# Minibinder mutations against a bacterial N-acetyltransferase domain-containing protein

Target, a bacterial N-acetyltransferase domain-containing protein: MPVVARMIRLDYFTPADFSQLIAWIDSPHLLMNWSGPMFNFPLTPDKLEWYLQDTNQLGESDVFIFKAVDTTTETVVGHISLGSLSQKNSAARISRVFIAPEQRGRGLARRMLTEALRFGFEQLKLHRIDLGVYDFNEAAIRAYTRAGMQQEGCSRDILRYEGEYWSLIEMSMLDHEWRTLHPQG

Starting binder: MYNEYQIYRLLRRARIYFDRDMDEEFKEIIRILFKSLKDYDNPYFTKEIREEARFLLFAFRAQQ

Co-folded model of the target and the binder:
Amino acid sequence: MPVVARMIRLDYFTPADFSQLIAWIDSPHLLMNWSGPMFNFPLTPDKLEWYLQDTNQLGESDVFIFKAVDTTTETVVGHISLGSLSQKNSAARISRVFIAPEQRGRGLARRMLTEALRFGFEQLKLHRIDLGVYDFNEAAIRAYTRAGMQQEGCSRDILRYEGEYWSLIEMSMLDHEWRTLHPQG
Amino acid sequence: MYNEYQIYRLLRRARIYFDRDMDEEFKEIIRILFKSLKDYDNPYFTKEIREEARFLLFAFRAQQ
Repeated sequence: MPVVARMIRLDYFTPADFSQLIAWIDSPHLLMNWSGPMFNFPLTPDKLEWYLQDTNQLGESDVFIFKAVDTTTETVVGHISLGSLSQKNSAARISRVFIAPEQRGRGLARRMLTEALRFGFEQLKLHRIDLGVYDFNEAAIRAYTRAGMQQEGCSRDILRYEGEYWSLIEMSMLDHEWRTLHPQG
Repeated sequence: MYNEYQIYRLLRRARIYFDRDMDEEFKEIIRILFKSLKDYDNPYFTKEIREEARFLLFAFRAQQ
């Protein structure tokens, strides 16, 4: 039986995953890059309890938070969320995307994003999914482009961080573009 | 009384109530949110939340 197995599976993020995420996000700069000003450093279990509150309930929640699992090793390799769900606009925003440093260079960011897009377009029946990425995250921008996201703008100098200004690139994908890339999906 | 994450949760609820046309719930939650923001001054955290809350209130009023 030929099986085209997906290399990445998204499972709901749970308190059992806290210690690994805390260990990954181990500096103030990395935290700001990953979450923006949502969290102050350090990341802690009690901050992550609030992050999970009222999430991951289909039909009710406006935020879905996932860990990415490598299906060949059953190891957690990343983190991704889909939030700000709007029923009015059939839209949501991907945020807080992270791939474990030891797992980089394997195309996992693109694959993880693709599974989050599949959840939004196929499970939640969304029309639009967007994200922001700071312009210095060049590998992430390439991965998102390869997944089919289109750049639609740049919020210049939107964040001041330790005497620097960071610009945020806005990217999006529409449901018909998803269907073109994934016609059986 | 108010940590950043409790304030973030209030903002999420305001968005939901606005999105679902729950006008009375929105009015109450946005009032609580602005009260919480007055009592808590963290310029790296509250400025962005305050700006989003003001935008949401502006959008709500435009629909009335």

All structures and binding effects described here were predicted by computation rather than measured in a laboratory.

## 1. R12K+R13K

Computed binding went down with R12K+R13K, both in the binder's first helix, so the starting design remained the current lead. R12 had hydrogen-bonded to the backbone of target Q53 and D54, formed a salt bridge with D62 and rested against V63, while R13 only grazed D54. The candidate could not be placed reliably on the target. Lysine keeps the charge but lacks arginine's broad hydrogen-bonding group, which probably mattered more at position 12, although the mutations were not separated.

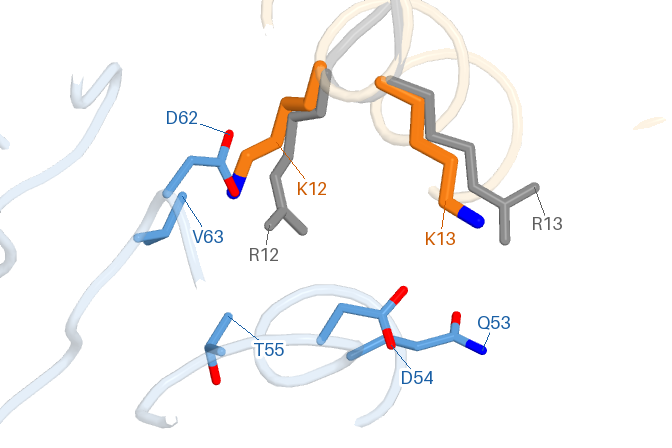
R12K+R13K overlaid on the earlier design's pose, with old side chains in gray, new ones in orange and target Q53, D54, T55, D62 and V63 in blue. The close-ups each come from a single predicted structure, whose polar contacts are dashed; the text follows the consensus of the predictions, so the two can differ.

## 2. R9Y

The first-helix mutation R9Y gave a predicted loss and was dropped. Arginine had lain against target W50 and Q53, with a hydrogen bond to Q53 and a salt bridge to D54. Tyrosine cannot form that salt bridge, but the candidate's binding mode was too uncertain to show what the ring did instead.

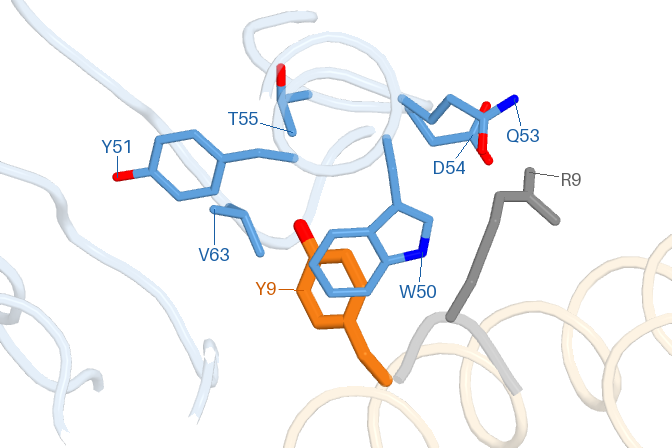
R9Y with target W50, Y51, Q53, D54, T55 and V63.

## 3. R20H

With R20H, at the end of the first helix, the modelled interface deteriorated. R20 had donated a hydrogen bond to the backbone of E60 in a target loop. The shorter, mostly neutral histidine may not reach that far, though no dependable placement emerged to confirm this. Arginine was kept.

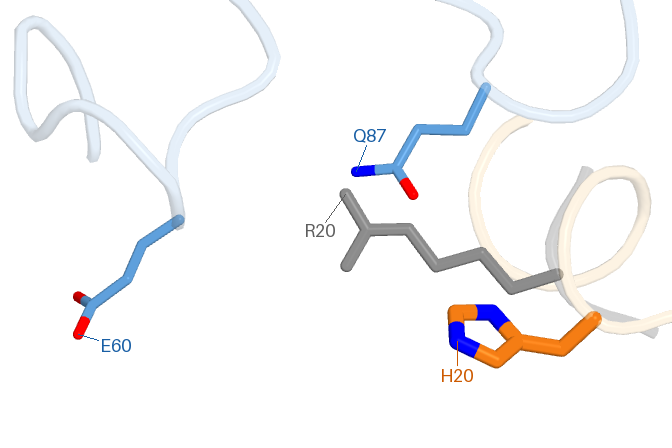
R20H with target E60 and Q87.

## 4. Y5N

Y5N, early in the first helix, was predicted to destabilize the complex and was set aside. The tyrosine had nestled against target F39, K47 and W50 and hydrogen-bonded to the N40 backbone. The candidate's position was unresolved, but a small, polar asparagine would be expected to leave much of this aromatic patch uncovered.

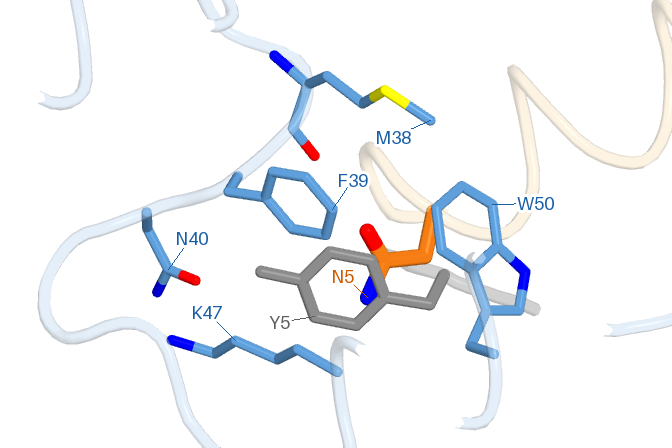
Y5N with target M38, F39, N40, K47 and W50.

## 5. E48L

Computed binding went up with E48L in the binder's third helix, and this candidate became the current lead. Both glutamate and leucine lay against target P37. The likely difference was chemical, since proline's nonpolar ring suits a hydrocarbon neighbor and offers nothing to offset a partly buried charge.

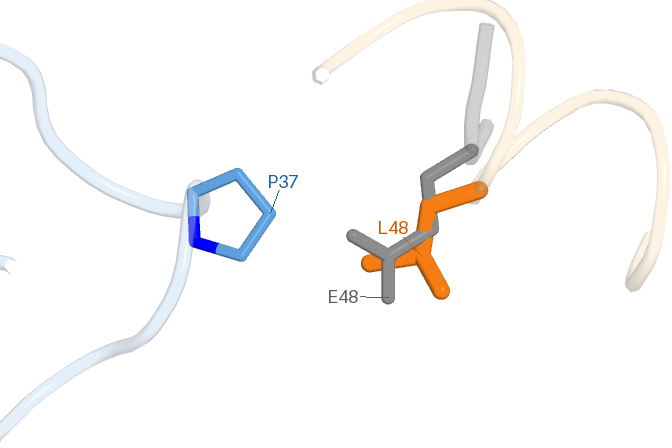
E48L with target P37.

## 6. R9Y+A53G

R9Y+A53G improved the modelled interface, and both mutations were carried forward. In the current lead, R9 had touched and hydrogen-bonded to target Q53 and formed a salt bridge with D54. Y9 spread across W50, Q53 and D54 and hydrogen-bonded to D54, while binder D19 gained contact with target K88. Binder position 53, in the third helix, had no persistent target contact as alanine or glycine.

Because R9Y alone had given a predicted loss in the starting design, its effect may depend on E48L or A53G. The gain could not be assigned to either new mutation alone.

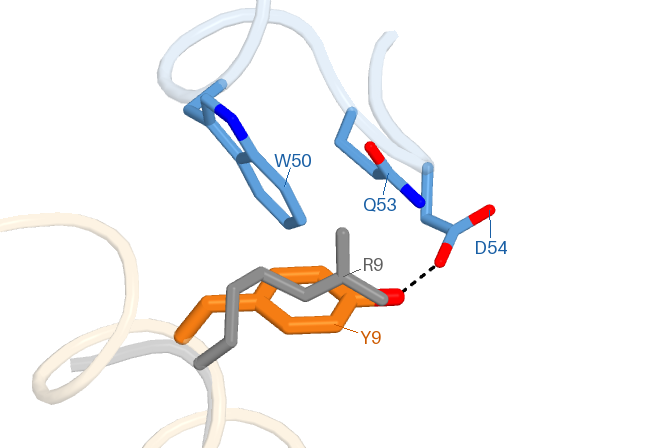
R9Y with target W50, Q53 and D54.

## 7. Y9F

A predicted loss followed Y9F, so tyrosine stayed. Phenylalanine still touched target Q53 and D54 but lost the D54 hydrogen bond and the contact with W50. The two side chains differ only by a hydroxyl, suggesting that this group both engaged the aspartate and helped to orient the ring.

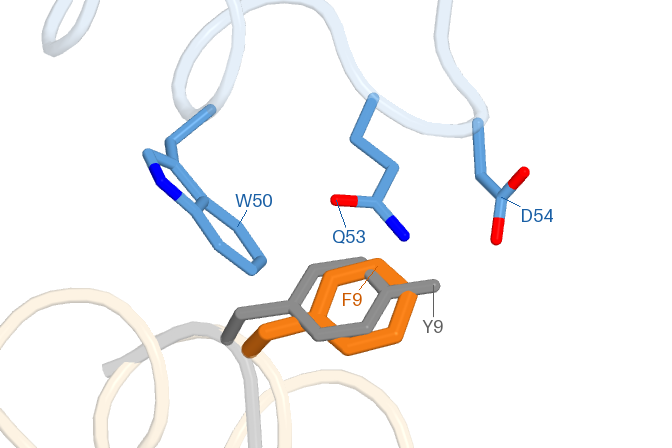
Y9F with target W50, Q53 and D54.

## 8. R13K+F45Y

R13K+F45Y left computed binding essentially unchanged and was not adopted. The salt bridge from binder position 13 to target D54 faded to a marginal contact, and third-helix position 45 lost its light touch on P37. Elsewhere, binder Y5 gained a backbone hydrogen bond to target W50, Y8 met W50, and R12 settled against D62, whereas Q6 and Y9 lost contact with W50. These changes may have offset one another.

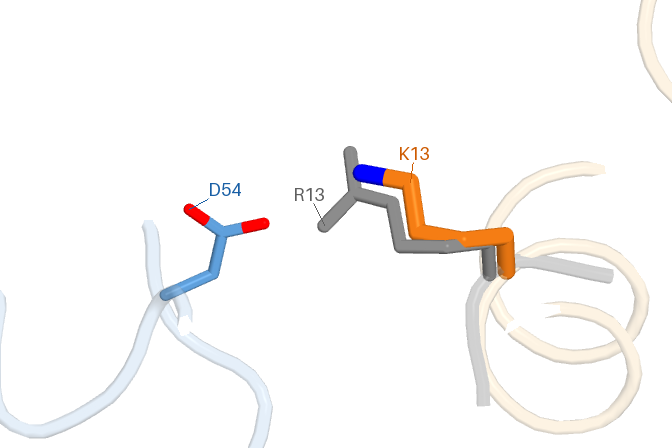
R13K with target D54.

## 9. Q63R

Q63R, near the binder's C-terminus in the third helix, sent computed binding sharply down and was discarded. Glutamine had hydrogen-bonded to target K88. Arginine cannot accept a hydrogen bond from lysine and would bring a like charge close to it. That explanation remained tentative because the candidate had no well-defined placement.

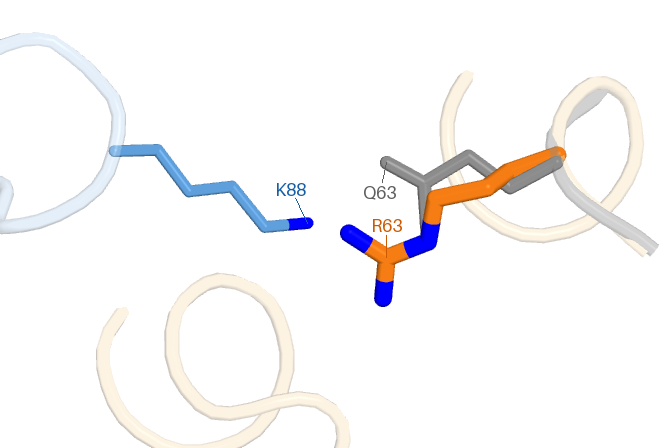
R63 from Q63R overlaid on the earlier design's pose, with the original glutamine and target K88.

## 10. R20Q

The modelled interface deteriorated severely with R20Q, leaving the current lead in place. Glutamine can donate hydrogen bonds, but no trustworthy arrangement showed whether it could reach the backbone of target E60 as arginine had. Together with R20H, this suggested a need for arginine's length, positive charge or both.

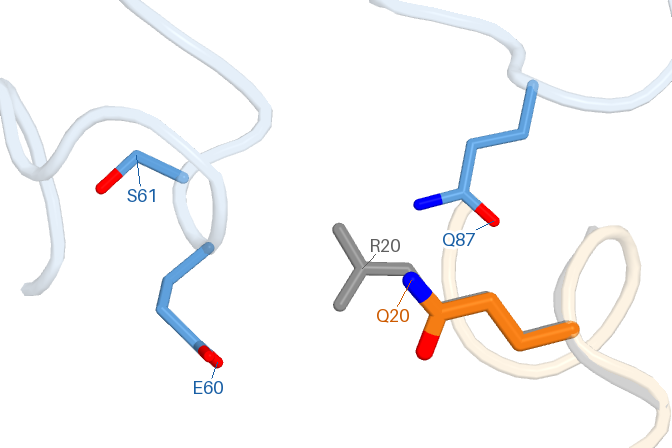
R20Q overlaid on the earlier design's pose, with target E60, S61 and Q87.

## 11. D21L+L48F

D21L+L48F produced a large predicted loss, and neither mutation was kept. Binder D21, in the loop after the first helix, had formed a salt bridge with target K88, and L48 had rested against P37. Leucine at 21 removed the charge needed for that bridge, while phenylalanine at 48 may have been too bulky. With the candidate's position uncertain, their contributions could not be distinguished.

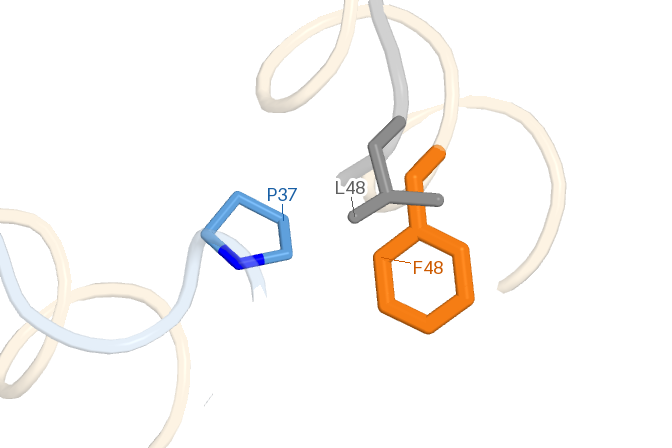
L48F with target P37.

## 12. D19S+L48M

D19S+L48M was predicted to destabilize the complex strongly and was rejected. Binder D19, late in the first helix, had fitted against target S86, Q87 and K88, hydrogen-bonding to S86 and to the backbone of the other two. Serine is shorter, uncharged and unlikely to sustain that network. The more flexible methionine could also have altered the contact between position 48 and target P37. No reliable complex was obtained to distinguish these possibilities.

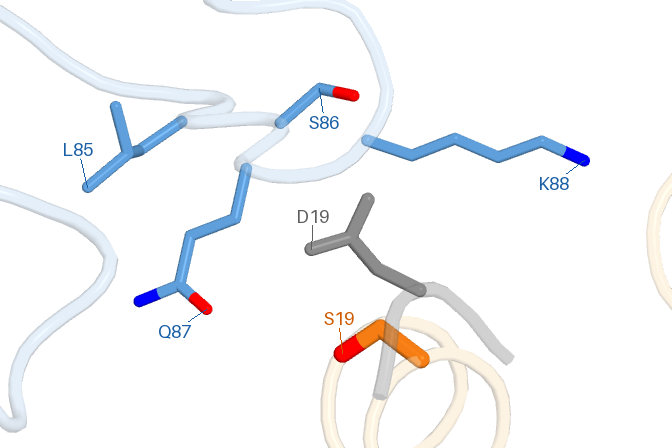
D19S with target L85, S86, Q87 and K88.

## 13. E4S

A large predicted gain came from E4S, near the start of the first helix, making this candidate the current lead. Glutamate had touched and hydrogen-bonded to target N40. Serine bonded to the M38 backbone instead, and neighboring binder Y5 gained a backbone-to-backbone hydrogen bond with M38. The smaller side chain probably let the helix sit closer to this target loop.

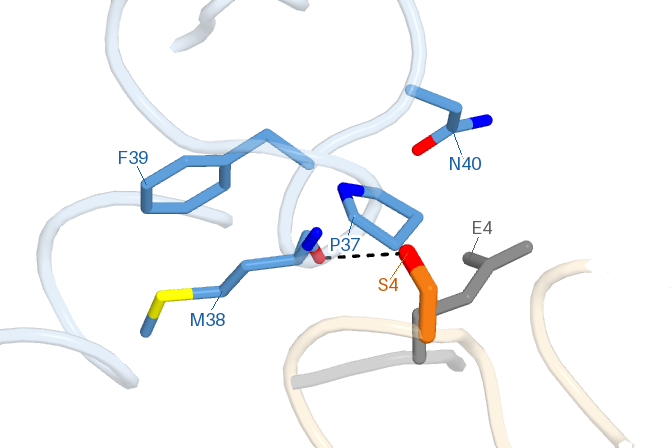
E4S with target P37, M38, F39 and N40.

## 14. R13K+F58E

Computed binding went up with R13K+F58E, and both mutations entered the current lead. Lysine preserved the salt bridge that arginine had made with target D54. Binder position 58, in the third helix, made no lasting target contact before or after. The contacts therefore did not explain the gain, and neither mutation was tested alone.

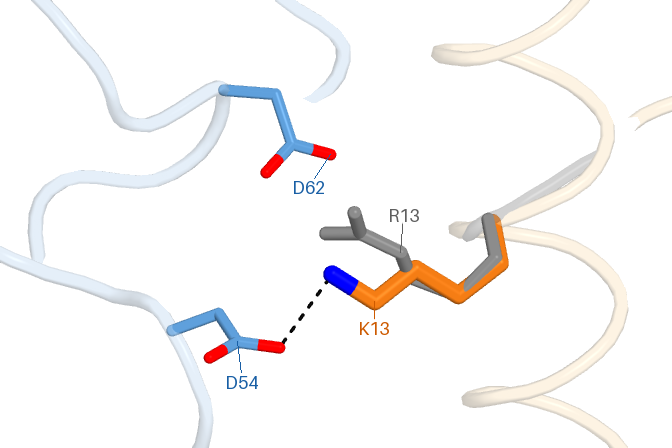
R13K with target D54 and D62.

## 15. S4T+E51I

With S4T+E51I, computed binding fell steeply, and the pair was dropped. Threonine only brushed target P37 and M38, losing serine's hydrogen bond to the M38 backbone. Binder R20 also lost contact with target Q87, and binder F45 with P37. Threonine's extra methyl group may have hindered a close approach to the loop. Third-helix position 51 had no regular target contact in either form, but an indirect effect of E51I could not be excluded.

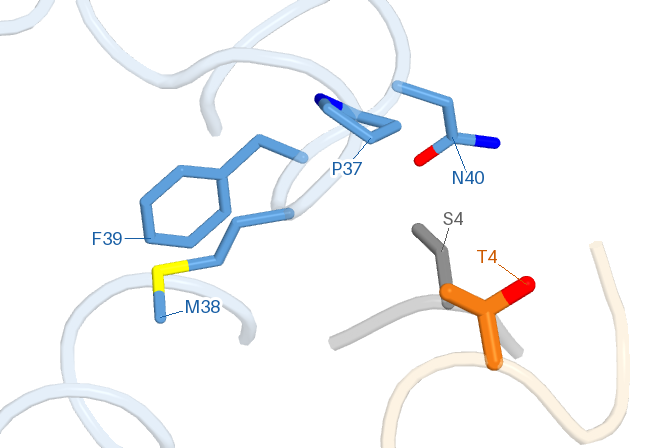
S4T with target P37, M38, F39 and N40.

## 16. R15Q

The modelled interface deteriorated with the first-helix mutation R15Q, so arginine was retained. Both side chains made only glancing contact with target S84, which left the loss unexplained. The positive charge may have mattered at longer range or within the binder itself.

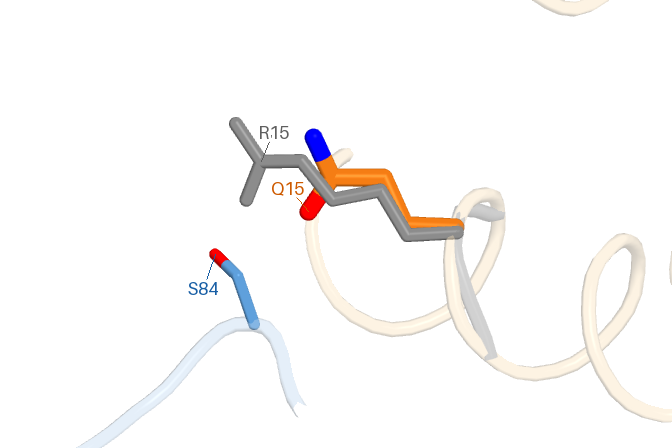
R15Q with target S84.

## 17. D21Y

D21Y caused a large predicted loss and was not carried forward. The salt bridge from this binder loop to target K88 gave way to a faint contact with tyrosine. This single mutation, consistent with D21L+L48F, suggested that K88 was better served by an opposite charge than by a larger, neutral side chain.

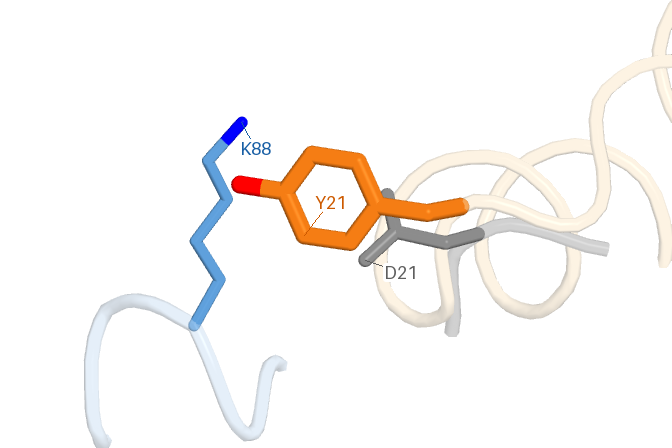
D21Y with target K88.

## Final design

The best design overall was candidate 14, which carried E4S+R9Y+R13K+E48L+A53G+F58E. Its computed binding was far above that of the starting design, and its interface was predicted with confidence.

Final binder: MYNSYQIYYLLRKARIYFDRDMDEEFKEIIRILFKSLKDYDNPYFTKLIREEGRFLLEAFRAQQ

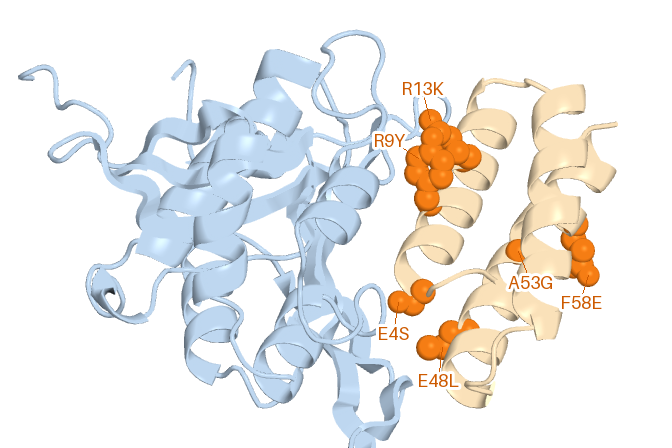
The final complex, with the target in pale blue, the binder in pale orange and side chains that differ from the start as orange spheres.

## What the predictions favored

The binder's first helix carried most of the interface. At its start, the predictions favored a small hydrogen-bonding serine at position 4 against the target M38 backbone, and a large aromatic Y5 against F39, K47 and W50. Y9, in the presence of E48L and A53G, covered target W50 and Q53 and offered a hydroxyl to D54. Positive side chains faced the acidic stretch that followed: R12 paired with target D62, K13 paired with D54, and R20 reached the E60 backbone.

Around target S86 to K88, the predictions favored hydrogen-bond acceptors and negative charge, supplied by binder D19, D21 and Q63. In the third helix, nonpolar leucine was preferred to glutamate at position 48. It ended up against target I158, with binder F45 against P37 and Y44 hydrogen-bonded to R160, a contact no mutation tested.

The predictions argued against shrinking Y5, removing the Y9 hydroxyl, replacing R15 or R20 with neutral residues, taking the charge from D21, or placing a positive charge near target K88. R12K, D19S, S4T and other residues at position 48 also warranted caution, although their predicted losses came only in paired mutations.